The starting design is a 117-residue nanobody set against a CdiI C-terminal domain-containing protein from Pectobacteriaceae. Nothing here has been made or tested: structures and binding outcomes alike are computed.

Target: MVNIQDIDTEINIYPIEKIENEDMQDTAYDAWLKMYIELTAKGIKFNAEWGCYISDLKELHKKLTEIKNNDFPTRYLFSPNENMVSLNFEKNGSETYCVEYTLHTDIRSDTYVRGISYIDIPTMESLIIGVKNLIDY

Starting binder: EVQLVESGGGLVQPGRSLTLSCAASGFTLSGQFMGWYRQAPGKQRELVAAITPIHTFYADSVKGRFTISRDNAKNSIYLQMNSLRPEDTALYYCAAILKSDPSRWYWGQGTQVTVSS

Co-folded model of the target and the binder:
Amino acid sequence: MVNIQDIDTEINIYPIEKIENEDMQDTAYDAWLKMYIELTAKGIKFNAEWGCYISDLKELHKKLTEIKNNDFPTRYLFSPNENMVSLNFEKNGSETYCVEYTLHTDIRSDTYVRGISYIDIPTMESLIIGVKNLIDY
Amino acid sequence: EVQLVESGGGLVQPGRSLTLSCAASGFTLSGQFMGWYRQAPGKQRELVAAITPIHTFYADSVKGRFTISRDNAKNSIYLQMNSLRPEDTALYYCAAILKSDPSRWYWGQGTQVTVSS
């Protein structure tokens, strides 16, 4: 699972089902991972089912690792599946990271929750490991 | 040491009910992701039902028939399985992910459910 947490906000991402693309002969199409996302913030609870390709998560894992290691660039927008779940990661000083989230109720829905979380190095490390676990589901 | 122990499986006729139990030890299950998974011979393991701190969800194939519940006092989850069908025949596993170690899945040994005439 992925956990993104600060003082006021907690975001959890749980794997539900990996769906192999059995109708395709070309291995360029990775498995689809169906996931559940939940957010708890002051006065707000949000949840949705969503998904993306495993290749989307592999790119996320790579980019988060580069940001943690202070490799350039120090910013990455993760926004697969027509932007239903968007997480914008940015290094914020030497020991913190900014995560801007935009969570839609459905693909192309005009209803969403947006906010910003600030996380420390241990939380970023746990997040990178959590993304690897989603990939390996 | 974290352990999950399933019970309540067996042989039942179609249309009957069973209740599966999963007793957790080595952690407090309150606030954690807990779920029931099943695997039929030759098939992938699939999610049946899950319970999170704020929500429950079900596979489409079991919606309206199965109910997951949590009893924090007994440190246990349950799966109430109603209107059982032959296609529900599988080895049923209890699973957990802990917030303290989001990288690790914990699995029970499984309990067999067989639905047959």
């Amino acid at each position: 699972m992925v956990n993104i947490q600060d003082i006021d906000t907690e975001i959890n991402i749980y794997p539900i089902e990996k769906i192999e693309n059995e109708d395709m002969q070309d291995t360029a199409y990775d498995a689809w991972l169906k996931m559940y996302i939940e957010l708890t913030a002051k006065g707000i609870k949000f949840n949705a089912e969503w998904g993306c390709y495993i290749s989307d998560l592999k790119e996320l894992h790579k980019k988060l690792t580069e940001i943690k290691n202070n490799d350039f660039p120090t910013r990455y927008l993760f926004s697969p599946n027509e932007n239903m779940v968007s997480l914008n990661f940015e290094k914020n000083g030497s020991e913190t990271y900014c995560v801007e989230y935009t969570l839609h109720t459905d693909i192309r829905s005009d209803t969403y929750v947006r906010g910003i979380s600030y996380i420390d190095i241990p939380t970023m490390e746990s997040l990178i490991i959590g993304v690897k676990n989603l990939i390996d589901y | 040491e974290v352990q999950l122990v399933e019970s309540g499986g067996g042989l039942v006729q179609p249309g009957r009910s069973l209740t599966l139990s999963c007793a957790a030890s080595g952690f407090t299950l309150s606030g954690q992701f807990m779920g029931w998974y099943r695997q039929a011979p030759g098939k992938q393991r699939e999610l049946v039902a899950a319970i999170t701190p704020i929500h429950t969800f079900y596979a489409d194939s079991v919606k309206g028939r199965f109910t997951i519940s949590r009893d924090n006092a007994k440190n246990s989850i349950y799966l109430q399985m109603n209107s059982l069908r032959p296609e529900d025949t599988a080895l049923y596993y209890c699973a957990a992910i802990l917030k303290s170690d989001p990288s690790r899945w914990y699995w029970g040994q499984g309990t067999q459910v067989t639905v047959s005439s």

Numbering runs sequentially along each chain, without an antibody scheme. The binder's F33, in CDR1, rests on target Y14. Its CDR2 residues T52, I54, H55 and F57 lie across the target strands around Y36 and E38, while CDR3 reaches target M1, E10 and N133. From the framework, L47 meets target I16 and Y37 hydrogen-bonds to target Y137.

Q: With F33M, F57I and P102A, which way does binding move, if at all?

A: Downward: predicted binding deteriorates. The substitutions remove the aromatic rings lying on target Y14, I16 and Y36, along with the CDR3 proline against target M1. The variant cannot be placed reliably, so the cause is unclear. The start remains the running best.

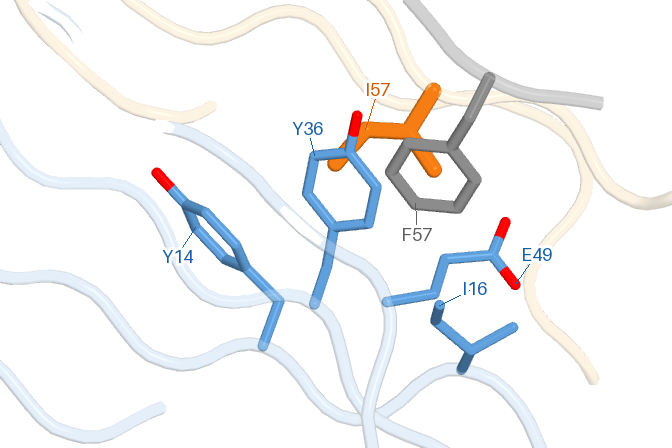
F57I beside target Y14, I16, Y36 and E49, with the old side chain gray, the new one orange and target residues blue. The close-ups each come from a single predicted structure, whose polar contacts are dashed; some don't hold up in repeat predictions, and the text doesn't count them.

Q: Does F57Y cost us anything in binding?

A: No, it gains predicted binding and is carried forward. The ring still covers target I16 and Y36, and now also meets target E49 and hydrogen-bonds to it. Tyrosine's hydroxyl plausibly suits this hydrophobic patch with an acidic edge.

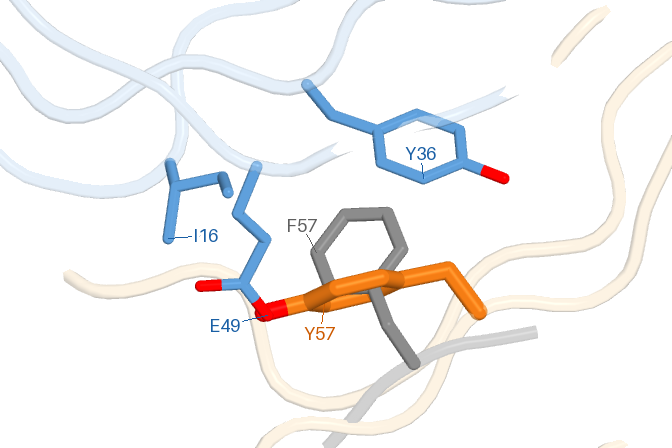
F57Y with target I16, Y36 and E49.

Q: What is the verdict on T52I: a help, a hindrance or neither?

A: A large predicted hindrance. Binder T52 sits against target Y14 and hydrogen-bonds to target E38. No dependable pose emerges for the variant, but isoleucine is larger and lacks the hydroxyl, so it probably fits poorly beside that carboxylate.

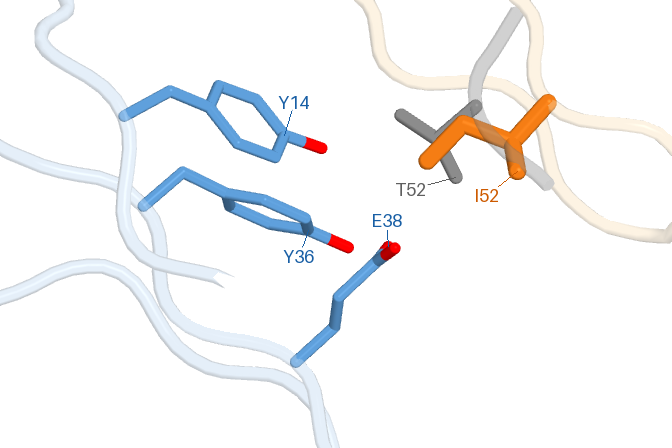
T52I among target Y14, Y36 and E38.

Q: Is F33L likely to strengthen binding?

A: No, it is predicted to weaken it. Leucine still touches target Y14, so the contacts alone do not explain the drop. A flat ring may simply match that tyrosine better than a branched chain does.

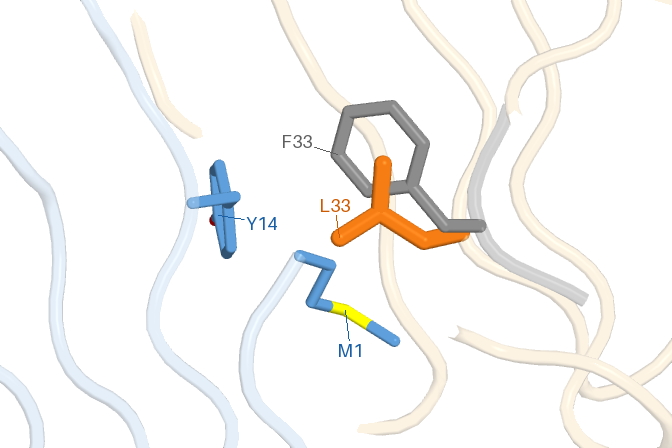
F33L near target M1 and Y14.

Q: How does the variant with F33T, K99M and R104L bind compared with the running best?

A: More weakly, by prediction. Threonine stays on target Y14 and adds a hydrogen bond. In CDR3, K99M trades a salt bridge with target E10 for packing against target M1, while position 104 only grazes target N133 either way. The lost charge pair and lost ring are both suspects.

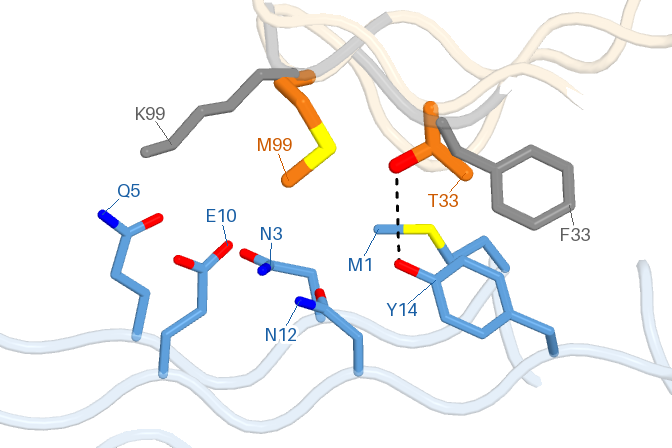
K99M and F33T with target M1, E10, Y14 and their neighbors.

Q: In which direction, if any, do F33Y, T52K and I97W shift binding?

A: Steeply downward in the prediction. The original side chains touch target Y14, E38 and M1, and every replacement is bigger. Crowding is a reasonable guess, though there is no trustworthy pose to check it against.

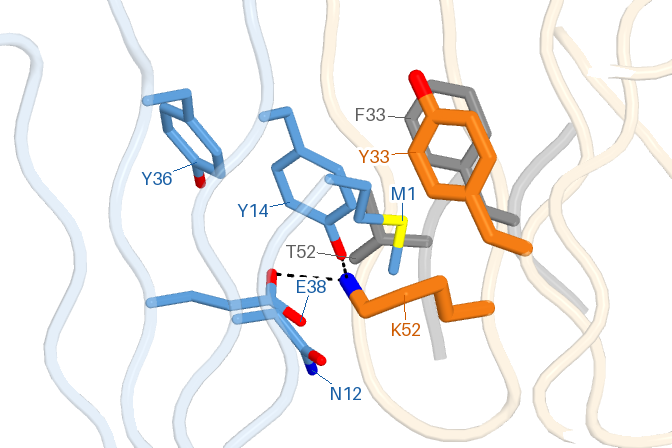
T52K and F33Y near target M1, Y14, Y36 and E38.

Q: Is there any binding cost to I54K?

A: No, it brings a large predicted gain and joins F57Y in the running best. Isoleucine lies against target E38 and T40. Lysine keeps the T40 contact and adds a backbone hydrogen bond with target K45, while the binder's framework R45 gains a hydrogen bond to target Y137. The lysine forms no salt bridge, so better seating of the loop on this polar surface may matter more than charge.

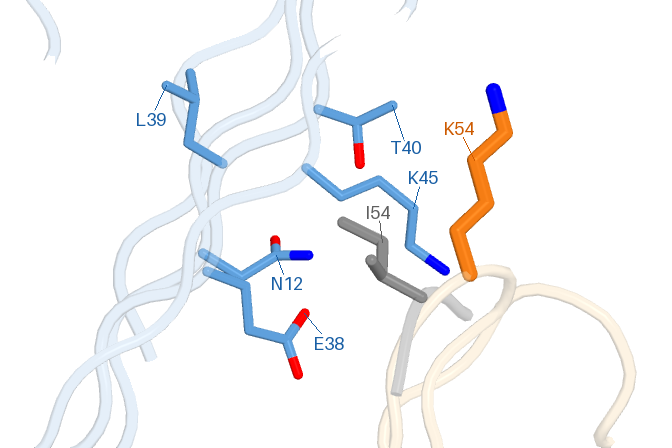
I54K alongside target E38, T40 and K45.

Q: Are Q32N, H55N and I97V together a help, a hindrance or neither?

A: Neither, really: predicted binding is about level, and the running best stands. Binder position 32 has no lasting target contact in either form. H55N exchanges a hydrogen bond to target T40 for bonds to target E38 and K45. Valine sits more loosely on target M1, and CDR3 loses backbone hydrogen bonds to target M1 and N133, so gains and losses may cancel.

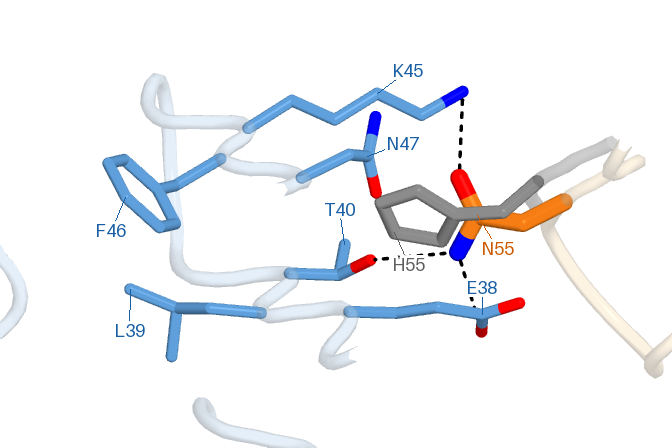
H55N with target E38, T40, K45 and N47.

Q: Is K54Q likely to tighten binding?

A: No, it is expected to weaken it greatly. Glutamine merely brushes the target around E38 and T40, and the backbone bond to target K45 disappears, as does binder R45's bond to target Y137. Polarity alone seems insufficient here.

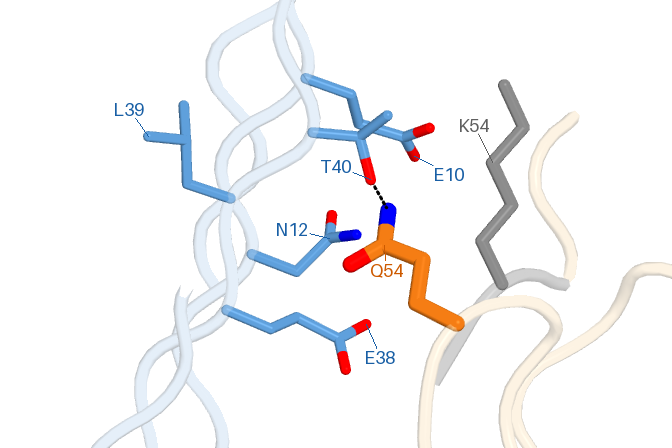
K54Q near target E10, E38 and T40.

Q: How does the K54S, H55N and Y57F variant compare with the running best?

A: It is predicted to bind far more weakly. Binder positions 54 and 55 lose their hydrogen bonds to target K45 and T40 and only skim the surface. Phenylalanine keeps the ring packing but cannot hydrogen-bond to target E49. CDR2 probably suffers from losing these polar anchors together.

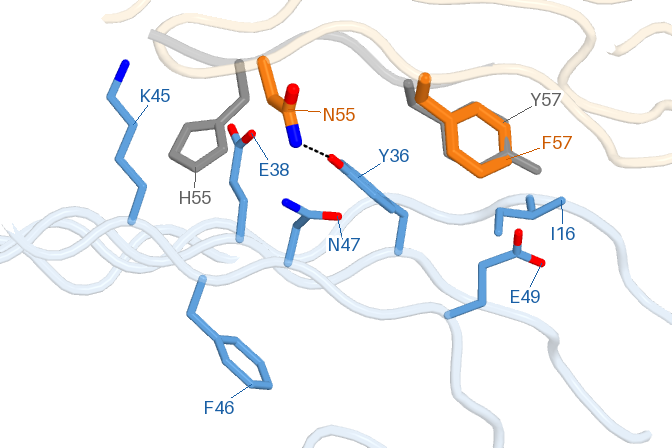
Y57F and H55N with target I16, Y36, E38, K45 and E49.

Q: For A50K, T52K and I97W, what is the direction of any change?

A: Downward: computed binding deteriorates sharply, and the variant finds no convincing position. Small CDR2 residues against target Y14 and E38 become long lysines, and the isoleucine on target M1 becomes a bulky tryptophan. Crowding or neighboring positive charges could be responsible.

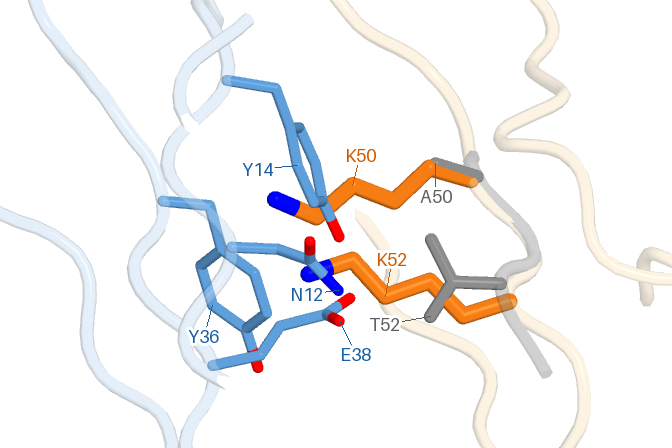
T52K and A50K laid onto the running best's pose, with target N12, Y14, Y36 and E38.

Q: Do H55N, I97V and R104K cost us any binding?

A: No cost: predicted binding roughly holds, and the running best is unchanged. Asparagine hydrogen-bonds to target E38 in place of T40, valine still reaches target M1, and lysine stays at the fringe of target N133, as arginine does. These modest changes appear tolerable together.

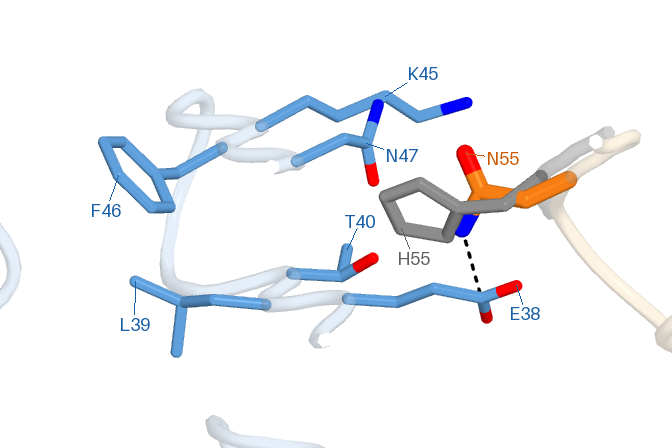
H55N beside target E38, T40 and K45.

Q: Is T56M a help, a hindrance or neither?

A: Neither, by prediction, and it is not kept. Threonine and methionine both make only glancing contact with target Y36, which suggests this CDR2 position does little at the interface.

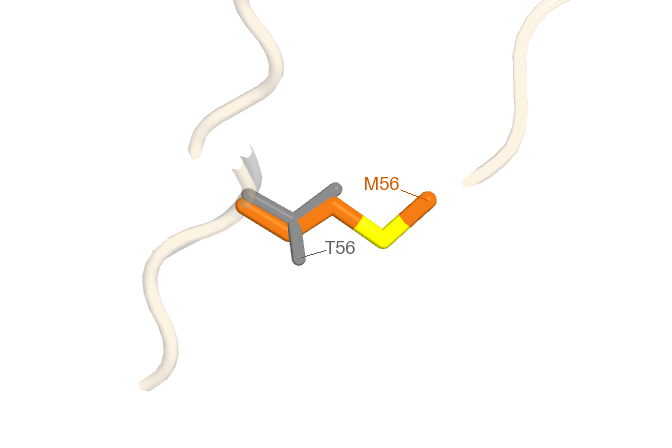
T56M, with no target residue close enough to be drawn.

Q: Are K54R, Y57R and P102S likely to strengthen binding?

A: No, they are predicted to weaken it severely. Binder R54 and R57 form salt bridges with target E10 and E38 respectively, but the hydrogen bonds to target K45 and E49 go. P102S also gives up backbone bonds to target M1 and N133. The new charge pairs apparently cannot make up for the disturbed fit.

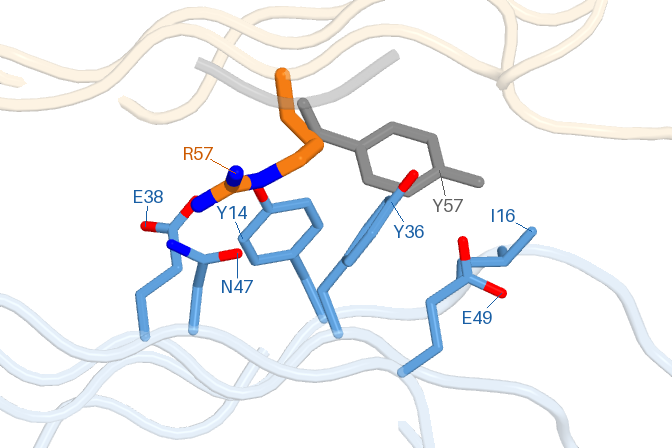
Y57R among target I16, Y36, E38, N47 and E49.

Q: How does the variant with F33L, Y58A and S103K bind relative to the running best?

A: Far more weakly in the prediction, with no reliable pose. In the running best, F33 lies on target M1 and Y14, Y58 grazes target E49, and S103 makes a backbone hydrogen bond with target N133. F33L is unfavorable alone and may contribute, but the shares cannot be separated.

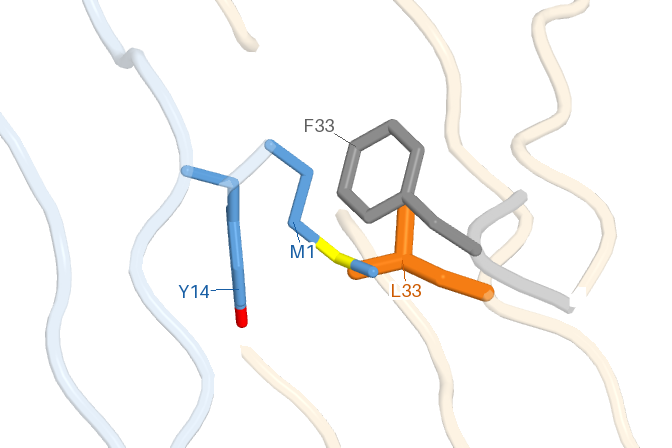
F33L beside target M1 and Y14.

Q: Which way, if any, does binding go with K54S, H55N and I97V?

A: Upward: predicted binding improves, and this becomes the running best. Serine keeps the backbone bond to target K45 and adds a hydrogen bond to target E38. Asparagine rests against target K45, and valine stays on target M1. No single substitution can take the credit. The same S54 and N55 fare badly alongside F57 and I97, so they may depend on Y57 holding the loop, although position 97 differs too.

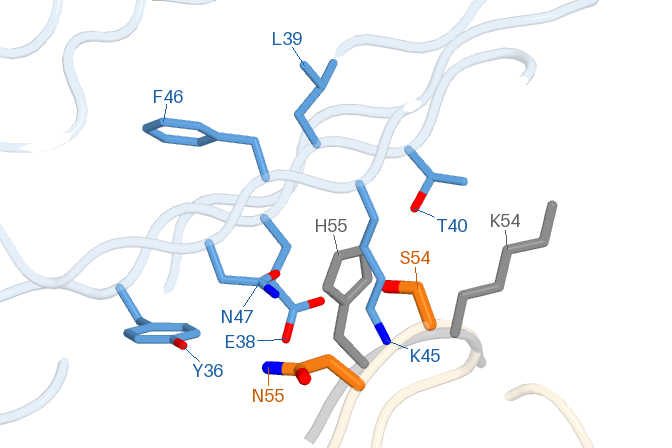
H55N and K54S with target E38, T40, K45 and N47.

That variant is the best of the series. It differs from the start by I54S, H55N, F57Y and I97V, and is predicted to bind far better, with a confidently modelled interface.

Final binder: EVQLVESGGGLVQPGRSLTLSCAASGFTLSGQFMGWYRQAPGKQRELVAAITPSNTYYADSVKGRFTISRDNAKNSIYLQMNSLRPEDTALYYCAAVLKSDPSRWYWGQGTQVTVSS

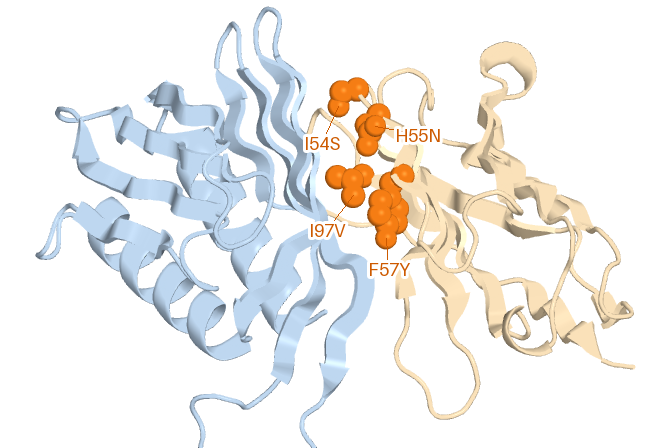
The whole final complex, with the target pale blue, the binder pale orange and side chains that differ from the start as orange spheres.

For this target, the predictions favor a CDR2 fastened to the strands by hydrogen bonds. That means tyrosine at binder position 57, covering target I16 and Y36 while bonding to E49, and a compact threonine at 52 for target E38. Position 54 does best when it makes the backbone bond with target K45, as lysine does, or serine alongside N55, Y57 and V97.

Around that core, the favored designs keep binder F33 on target Y14, K99 paired with target E10, and P102 and a modest aliphatic residue at 97 against target M1. Binder positions 32, 56 and 104 look more forgiving. The predictions argue against replacing the ring at 33 with leucine, putting glutamine at 54, adding bulk at 52 and perhaps at 50 and 97, or gaining salt bridges at the expense of the hydrogen bonds that seat the loops.